# Shaping an antibody against a VOC domain-containing protein

Our target is a VOC domain-containing protein from the Rhizobium/Agrobacterium group. The site we are looking at is a largely helical surface bordered by loops and strands, and our binder is an antibody Fv.

Here is the target: MAFESILAGIAVADMQRARVWYSAFFDREPDRVPMATDMEWDFPGGSTVQVFKDEDRAGSSSATLVPDDLDAELARLAELGHQPKERSSGKFEVAIFEDMDGNRLVLAEPA

Here is the starting design: VH: EVQLVQSGAEVKKPGSSVKVSCKASGGTFSTAVINWVRQAPGQGLEWMGGILPFDDTTNYAQKFQGRVTITADESTSTAYMELSSLRSEDTAVYFCARDEYSGGLRFVIWGQGTMVTVSS VL: QSVLTQPPSASGTPGLRVTISCSGSSSNRLSRFVNWYQHLPGTAPKLLIHSNDKRASGVPDRFSGSKSGTSASLAISGLQSEDEADYYCAAVYLSGYELVFGGGTKLTVL

Predicted structure:
């Protein structure tokens, strides 16, 4: 049979710092911590973001997230002191955030 | 059952260093974050830093950066906190605490505390 | 002076309800998740509440937590003399990995 699900991997250098950042970014603690070097958040539709330790690859990952209400998420993140590094408008409203290692978290919503 | 047992009380002179141990038993050592928290007389709780023994990743409170060194020895299931350039203000009870959920900063299991007195 | 402000003291009557506040500032980049600890004289601290409103294992139902904006609250219902202790809120800076405790609240049960 075909593939049944997907996990998007984000490489980080420090799992302790990453847990704080991503729990704030996703507004919840991880759904699973299978091992000391791996944290996972599940999303509707069966997708998962996997944050894992890999110092050599830290900062080189990118994931696009589709919020149910981009303006609400931007307001929430702003209250936490997270400002997007980039904003753009067009067929999509886009806001790009960087984590502590420089990984790109892209929030996108169709216009 | 998980337990943390700390080394005994210490009396130190200003300018010296102290190294407090925290021995874990009854649980997985390498994948739990061991944290250090102190309380000076009449003061509140103060986080100093922590270590993940699996890969020796450390994080320190800014106030103690440069004076504190936290290490771990997996072979003995023991974490250590060394505080240098001691001052009278460093007189406190020092606790180690185990983060039950890796990286979650939920300190469920605590050591009994170690009194460190700094006097001239 | 902590970035998390607690009243230095509180008092309550046995059997009734008491609340202890913990206030941060929106200009401080702290995690939205607040933990609460109880500290009895001569003992190690004890985790009561994690993630704003979730009781730690073995903590009685009469302890509850809540959070609204930058303000968190610990509530103790059915107050008992054994609840007389110091109470600390705690949070983590988002820019870095640094836990901060509030200044603490000494609860007296009258």
């Amino acid at each position: 049979m075909a593939f049944e699900s997907i996990l998007a991997g984000i490489a980080v250098a420090d799992m302790q710092r990453a847990r704080v950042w991503y729990s704030a970014f996703f507004d919840r603690e991880p759904d699973r911590v299978p091992m000391a070097t791996d944290m996972e958040w599940d999303f509707p539709g069966g997708s998962t973001v996997q944050v894992f330790k890999d110092e050599d690859r830290a900062g080189s990952s990118s994931a696009t997230l589709v919020p149910d209400d981009l303006d609400a998420e931007l307001a929430r993140l702003a209250e936490l002191g997270h400002q997007p590094k980039e904003r753009s408008s067009g067929k999509f409203e886009v806001a790009i955030f960087e984590d502590m290692d420089g990984n790109r978290l892209v929030l996108a919503e169709p216009a | 059952e998980v337990q943390l047992v700390q080394s005994g009380a210490e009396v130190k002179k200003p300018g010296s260093s102290v190294k407090v141990s925290c021995k874990a038993s009854g649980g997985t050592f390498s994948t739990a974050v061991i944290n250090w928290v102190r309380q000076a007389p009449g003061q509140g709780l103060e986080w100093m830093g922590g270590i993940l023994p699996f890969d020796d990743t450390t994080n320190y409170a800014q106030k103690f950066q440069g004076r504190v060194t936290i290490t771990a020895d997996e072979s003995t299931s023991t974490a250590y906190m060394e505080l240098s350039s001691l001052r009278s203000e460093d007189t406190a009870v020092y606790f180690c605490a185990r983060d039950e959920y890796s990286g979650g900063l939920r300190f469920v299991i605590w050591g009994q505390g170690t009194m460190v007195t700094v006097s001239s | 002076q902590s970035v998390l402000t607690q009243p230095p003291s509180a008092s309550g009557t046995p059997g009734l309800r008491v609340t202890i506040s913990c206030s941060g500032s929106s200009s401080n980049r702290l995690s939205r998740f607040v933990n609460w600890y109880q500290h009895l004289p001569g003992t190690a601290p004890k985790l009561l509440i994690h993630s704003n409103d979730k009781r730690a294992s073995g903590v009685p139902d009469r302890f509850s937590g809540s959070k609204s904006g930058t303000s968190a609250s610990l509530a103790i219902s059915g107050l008992q003399s054994e609840d007389e202790a110091d109470y600390y809120c705690a949070a983590v800076y988002l820019s870095g990995y640094e836990l901060v405790f509030g200044g603490g609240t000494k609860l007296t049960v009258l």

On the target, one helix presents a hydrophobic V20 among the polar Q16, R17 and R19, while V33, M35 and A36 offer a nonpolar patch nearby. Antibody residues are labelled heavy or light and numbered sequentially along each chain; the others belong to the target. Every structure and outcome here is computed, not measured, and reflects how a model judges each variant's interface.

## Heavy T31->D

We begin in CDR-H1, where heavy T31 rests against A36. With aspartate there, the candidate ranks better, so we carry it forward. Heavy D31 only grazes A36, so direct contacts do not explain the gain.

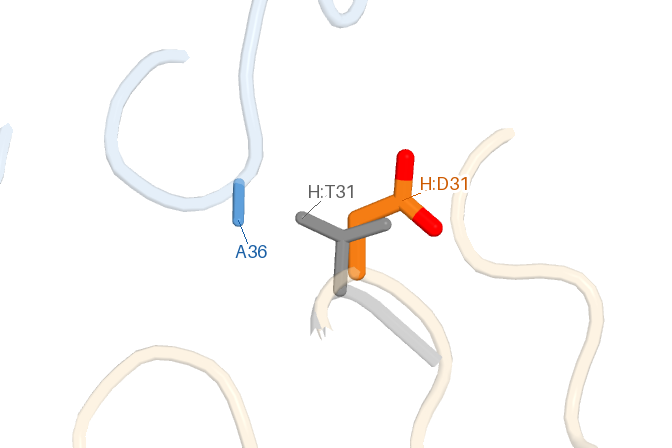
Heavy T31->D beside A36, with the old side chain in gray, the new one in orange and the target in blue. Dashes in these pictures mark polar contacts in a single prediction; the text counts only contacts that most of the models share.

## Heavy D31->Y + light S26->R + light Y97->W

Heavy D31 and light S26 just brush A36 and E79, respectively, while light Y97 lies across Q16, R17 and V20. Enlarging all three gives a candidate predicted to bind far worse. It has no reliable pose; crowding is plausible, but we cannot single out one substitution.

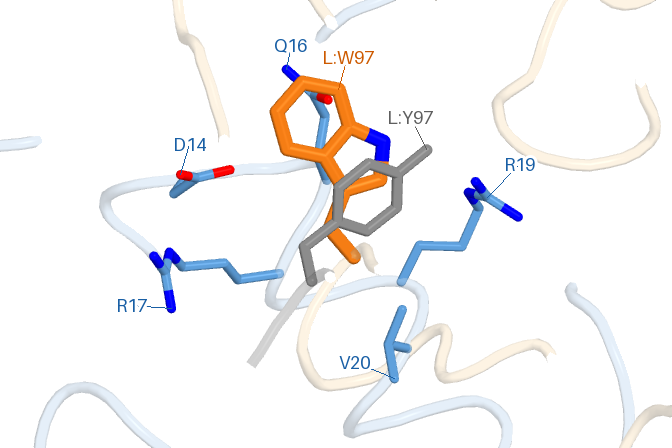
Light Y97->W laid onto the earlier design's pose, near Q16, R17 and V20.

## Heavy L52->A + heavy T57->S + heavy S102->Y

Heavy T57 touches D14 and forms a hydrogen bond to K53 and a backbone one with Q16. Heavy L52 skims Q16 and A36, and heavy S102 skims E29 and V33. The modelled interface deteriorates sharply, leaving the antibody's placement uncertain. Trimming CDR-H2 may remove support, or the tyrosine may not fit.

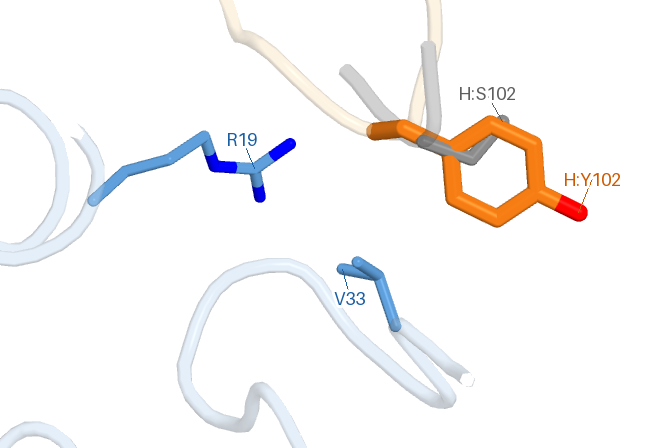
Heavy S102->Y with R19 and V33.

## Heavy N59->S

Heavy N59 hydrogen-bonds to D14 and R17 and leans on the latter. The serine candidate ranks far worse, and no dependable pose emerges. Serine is polar too, but is probably too short to replace an amide that both donates and accepts hydrogen bonds.

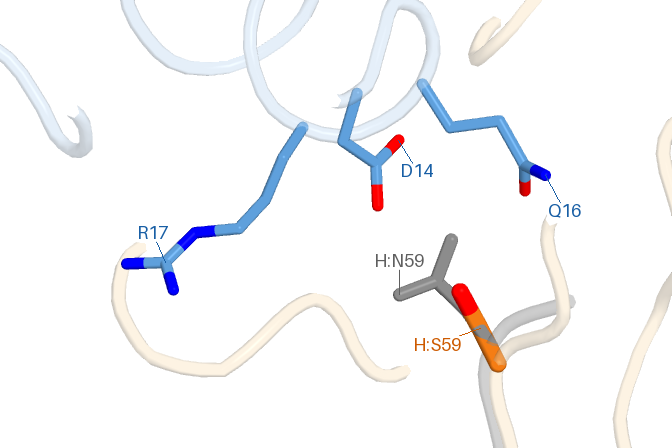
Heavy N59->S with D14, Q16 and R17.

## Heavy S102->M

In CDR-H3, methionine replaces heavy S102, which hardly reaches E29 and V33. The candidate ranks about the same, and we keep serine. Heavy M102 does settle against M15 and A36, but the cost of ordering a flexible side chain may offset that packing.

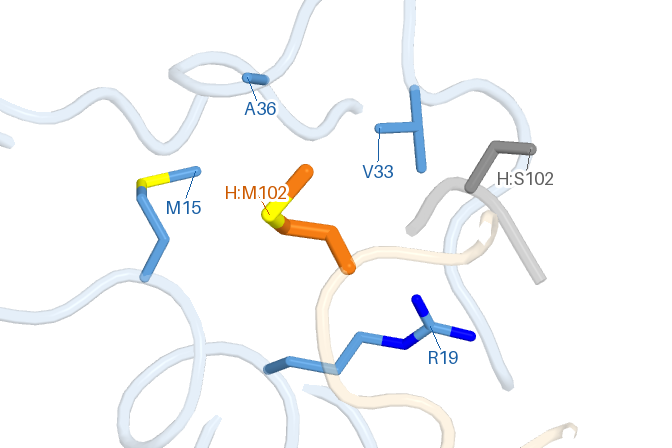
Heavy S102->M near M15, V33 and A36, with the old binder laid onto the new pose.

## Light Y97->Q

Now glutamine takes the place of light Y97, the ring covering Q16, R17 and V20. This candidate is expected to be a much weaker binder. The model cannot place it with confidence, which suggests that a broad aromatic surface helps seat the antibody on this helix.

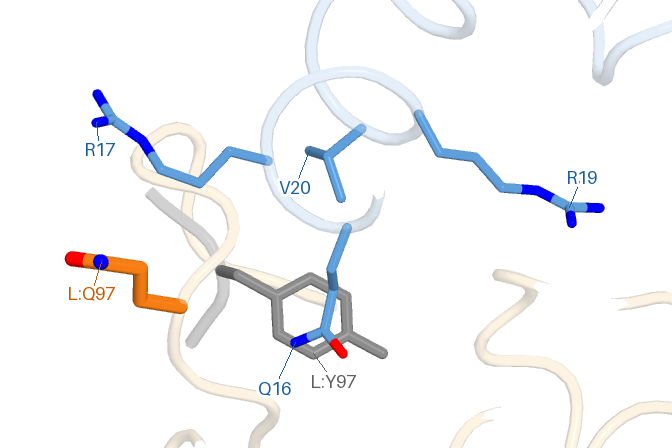
Light Y97->Q with Q16, R17, R19 and V20.

## Heavy F54->L + heavy Y101->D + heavy S102->V

Heavy F54 sits against A36 and T37, heavy Y101 against V33, and heavy S102 at the fringe of E29 and V33. The modelled interface improves, and all three substitutions stay.

Heavy V102 now packs against M35 and A36, and heavy G103 gains a backbone hydrogen bond to R19. Heavy L54 keeps only faint contact, and heavy D101 has no consistent partner. A compact valine plausibly suits the nonpolar patch, but the credit belongs to the set.

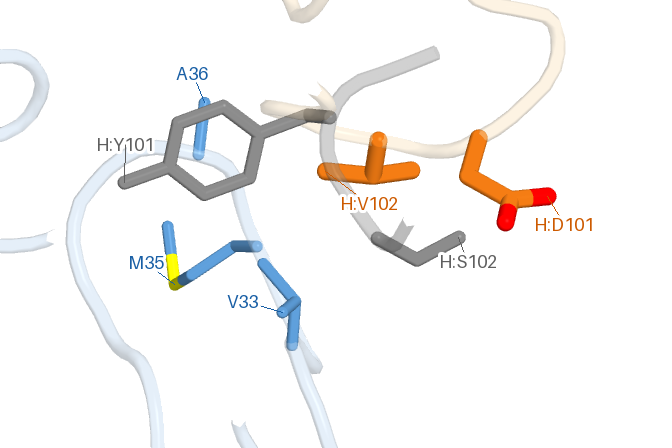
Heavy Y101->D + heavy S102->V near V33, M35 and A36, with the old binder laid onto the new pose.

## Heavy D31->A

Heavy D31 still makes only glancing contact with A36. With alanine, the candidate greatly underperforms in silico. That contact is unchanged, yet heavy L52 loses A36, heavy T57 its bond to K53, and heavy L105 its packing against R19. Perhaps aspartate acts indirectly, through charge or loop positioning.

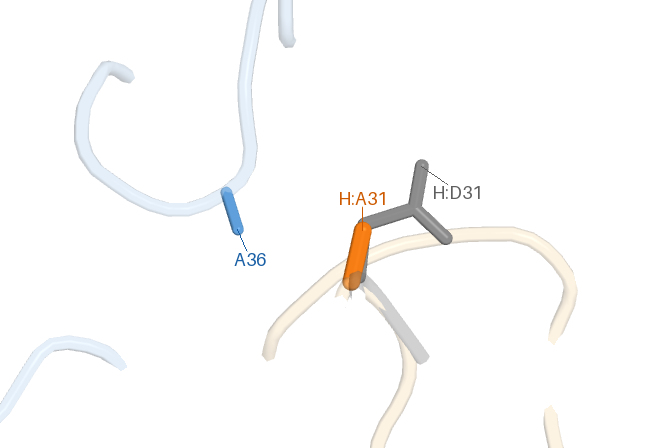
Heavy D31->A beside A36.

## Light V92->I

Light V92, in CDR-L3, meets V20, and isoleucine extends it by one carbon. The candidate is predicted to bind better and becomes the best design so far. The partner is still V20, so the likely gain is a snugger fit at an existing hydrophobic contact.

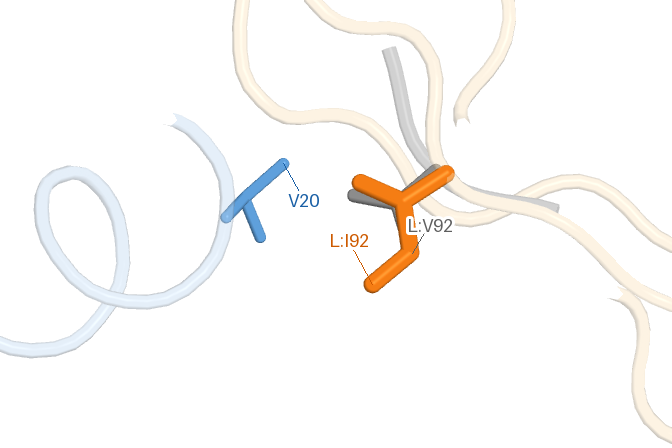
Light V92->I beside V20.

## Heavy L52->V + heavy L54->I + light F33->W

Heavy L52 rests on A36, heavy L54 brushes A36 and T37, and light F33 lies against S23 and R28. Together, the substitutions rank far worse. Light W33 adds E29, heavy V52 shifts to Q16 and heavy D31 closes on A36, but heavy T57 loses its backbone hydrogen bond with Q16. Branching nearer the backbone may disturb CDR-H2, though the tryptophan could also be responsible.

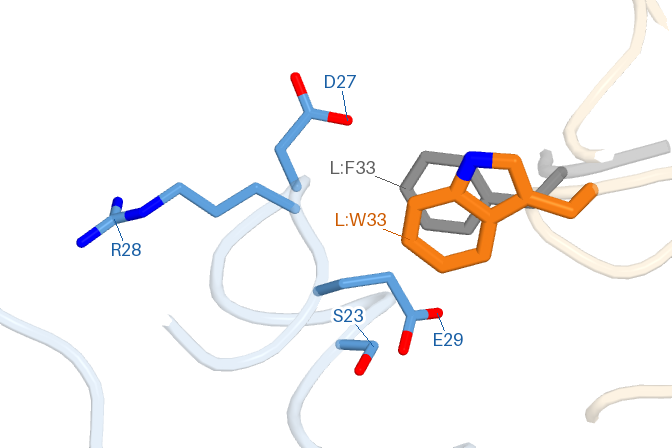
Light F33->W with S23, D27, R28 and E29.

## Heavy N59->W

We return to heavy N59 and its bonds to D14 and R17, this time with tryptophan. Predicted binding is much worse. Heavy W59 bonds to D14 and touches Q16 but gives up R17. Heavy T57 loses D14 and Q16, and light L94 leaves L80. A new salt bridge from heavy D101 to R19 apparently cannot make up for the disrupted network.

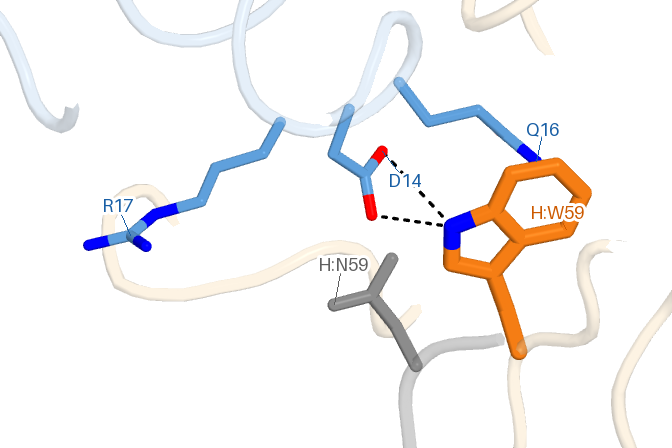
Heavy N59->W with D14, Q16 and R17.

## Heavy N59->T

Threonine puts a small, branched polar group in place of that same link to D14 and R17. The modelled interface deteriorates severely. Heavy T59 merely grazes Q16, and heavy T57 loses D14, although heavy D101 again pairs with R19. Taken with serine and tryptophan, this suggests that asparagine's particular reach and bonding geometry matter.

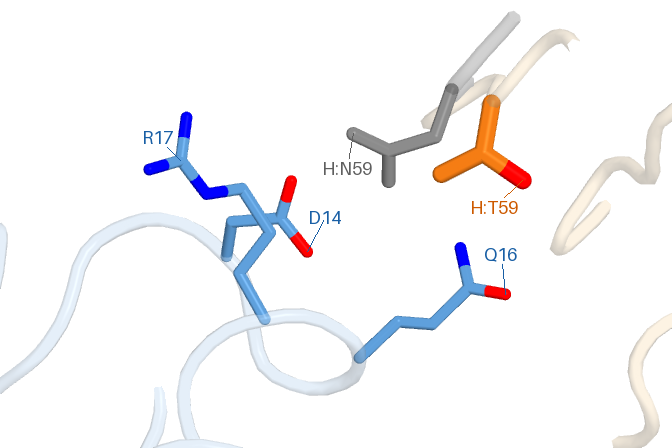
Heavy N59->T with D14, Q16 and R17.

## Heavy L52->Y + light R32->W

Heavy L52 contacts A36, and light R32 lies along L80. With both made aromatic, we expect a far weaker binder. Heavy Y52 packs against Q16 and A36 and bonds to the A36 backbone, and light R29 bonds to the G81 backbone. However, light W32 finds no lasting contact, and heavy T57 loses D14. Either substitution could be costing more than the new bonds return.

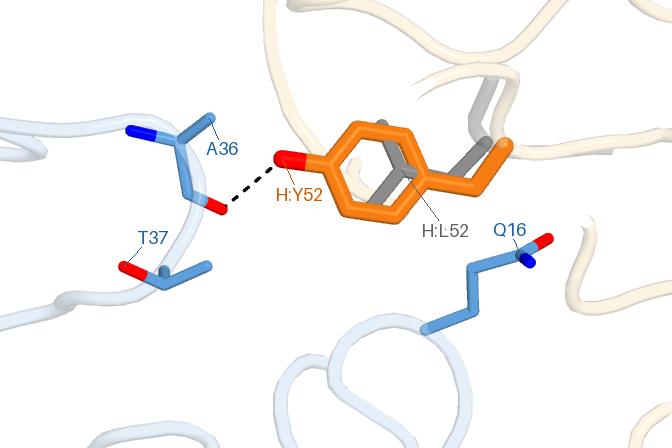
Heavy L52->Y with Q16, A36 and T37.

## Heavy G50->N

Heavy G50, lacking a side chain, scarcely meets Q16. Asparagine leaves the ranking essentially unchanged, so glycine stays. Heavy N50, heavy T57 and heavy N59 all gain hydrogen bonds to Q16, but heavy N59 releases D14 and light Y97 comes off Q16. It looks like an even trade.

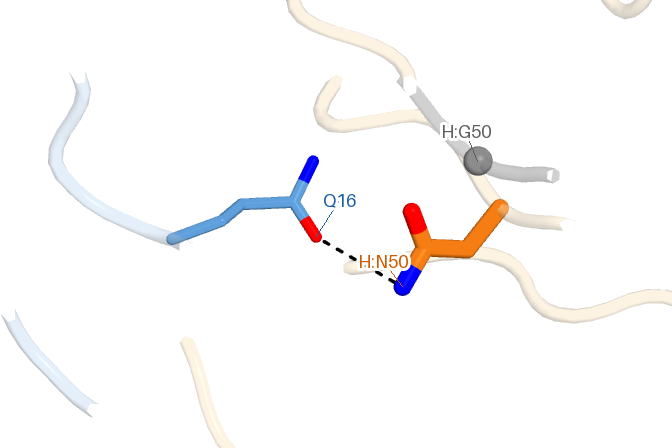
Heavy G50->N beside Q16.

## Heavy D31->T + light I92->V

This candidate restores two starting residues, where heavy D31 skims A36 and light I92 presses on V20. It ranks far worse than the best design so far. Heavy T31 packs against A36 while heavy L52 loses it, and light V92 still meets V20. The result agrees with the earlier single substitutions, without telling us which reversal costs more.

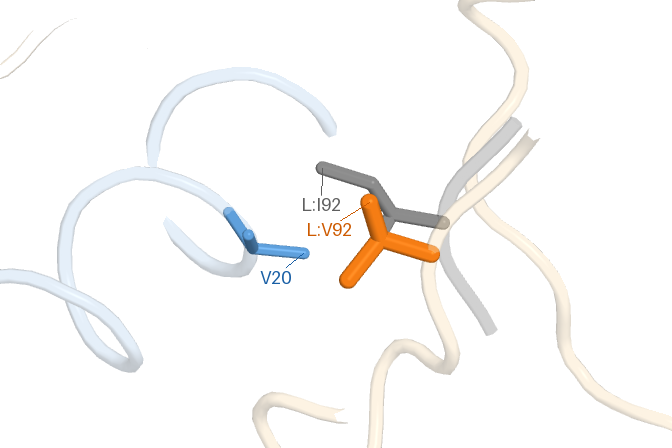
Light I92->V beside V20.

## Heavy L105->Y + light G96->L

Heavy L105 leans on R19, and light G96 lightly touches R17. The candidate outperforms the best design so far in silico, and we keep both substitutions.

Heavy Y105 only brushes V20, and light L96 holds no steady contact. Elsewhere, heavy D101 gains V33 and heavy V102 gains M15, while heavy N59 loses its bond to D14 and light Y97 leaves Q16. The pair may help indirectly, by repositioning CDR-H3.

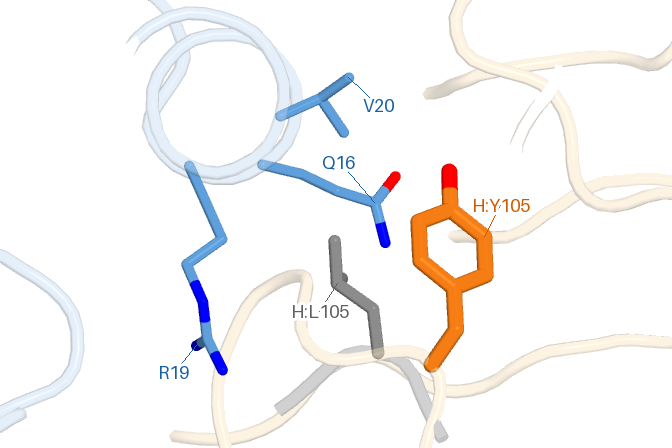
Heavy L105->Y with Q16, R19 and V20.

## The substitutions together

That candidate is our overall best, ranking far better than the start, with a confidently predicted interface. It carries heavy T31->D + heavy F54->L + heavy Y101->D + heavy S102->V + heavy L105->Y + light V92->I + light G96->L.

Here is its sequence: VH: EVQLVQSGAEVKKPGSSVKVSCKASGGTFSDAVINWVRQAPGQGLEWMGGILPLDDTTNYAQKFQGRVTITADESTSTAYMELSSLRSEDTAVYFCARDEDVGGYRFVIWGQGTMVTVSS VL: QSVLTQPPSASGTPGLRVTISCSGSSSNRLSRFVNWYQHLPGTAPKLLIHSNDKRASGVPDRFSGSKSGTSASLAISGLQSEDEADYYCAAIYLSLYELVFGGGTKLTVL

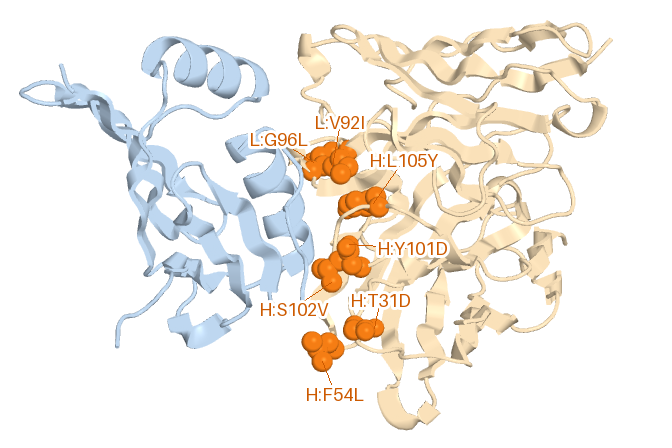
The final complex, with the target in pale blue, the binder in pale orange and side chains that differ from the start as orange spheres.

So what does this target want? Along the helix, the predictions favor asparagine at heavy 59 bonding to R17, tyrosine at light 97 covering R17 and V20, and isoleucine at light 92 against V20. They also prefer aspartate at heavy 31, despite its slight contact.

In CDR-H3, they favor a combination in which heavy D101 forms a salt bridge with R19 and hydrophobic heavy V102 nestles against M15, Q16 and A36, though neither is tested alone. Around this center, heavy D55 pairs with K53, light R32 pairs with D27, and light F33 and light L94 supply aromatic and aliphatic packing.

The predictions argue against replacing heavy N59, removing the ring of light Y97, or adding bulky aromatics just to gain contacts. Several poorly ranked candidates also loosen heavy T57, so weigh each new contact against what its neighbors give up.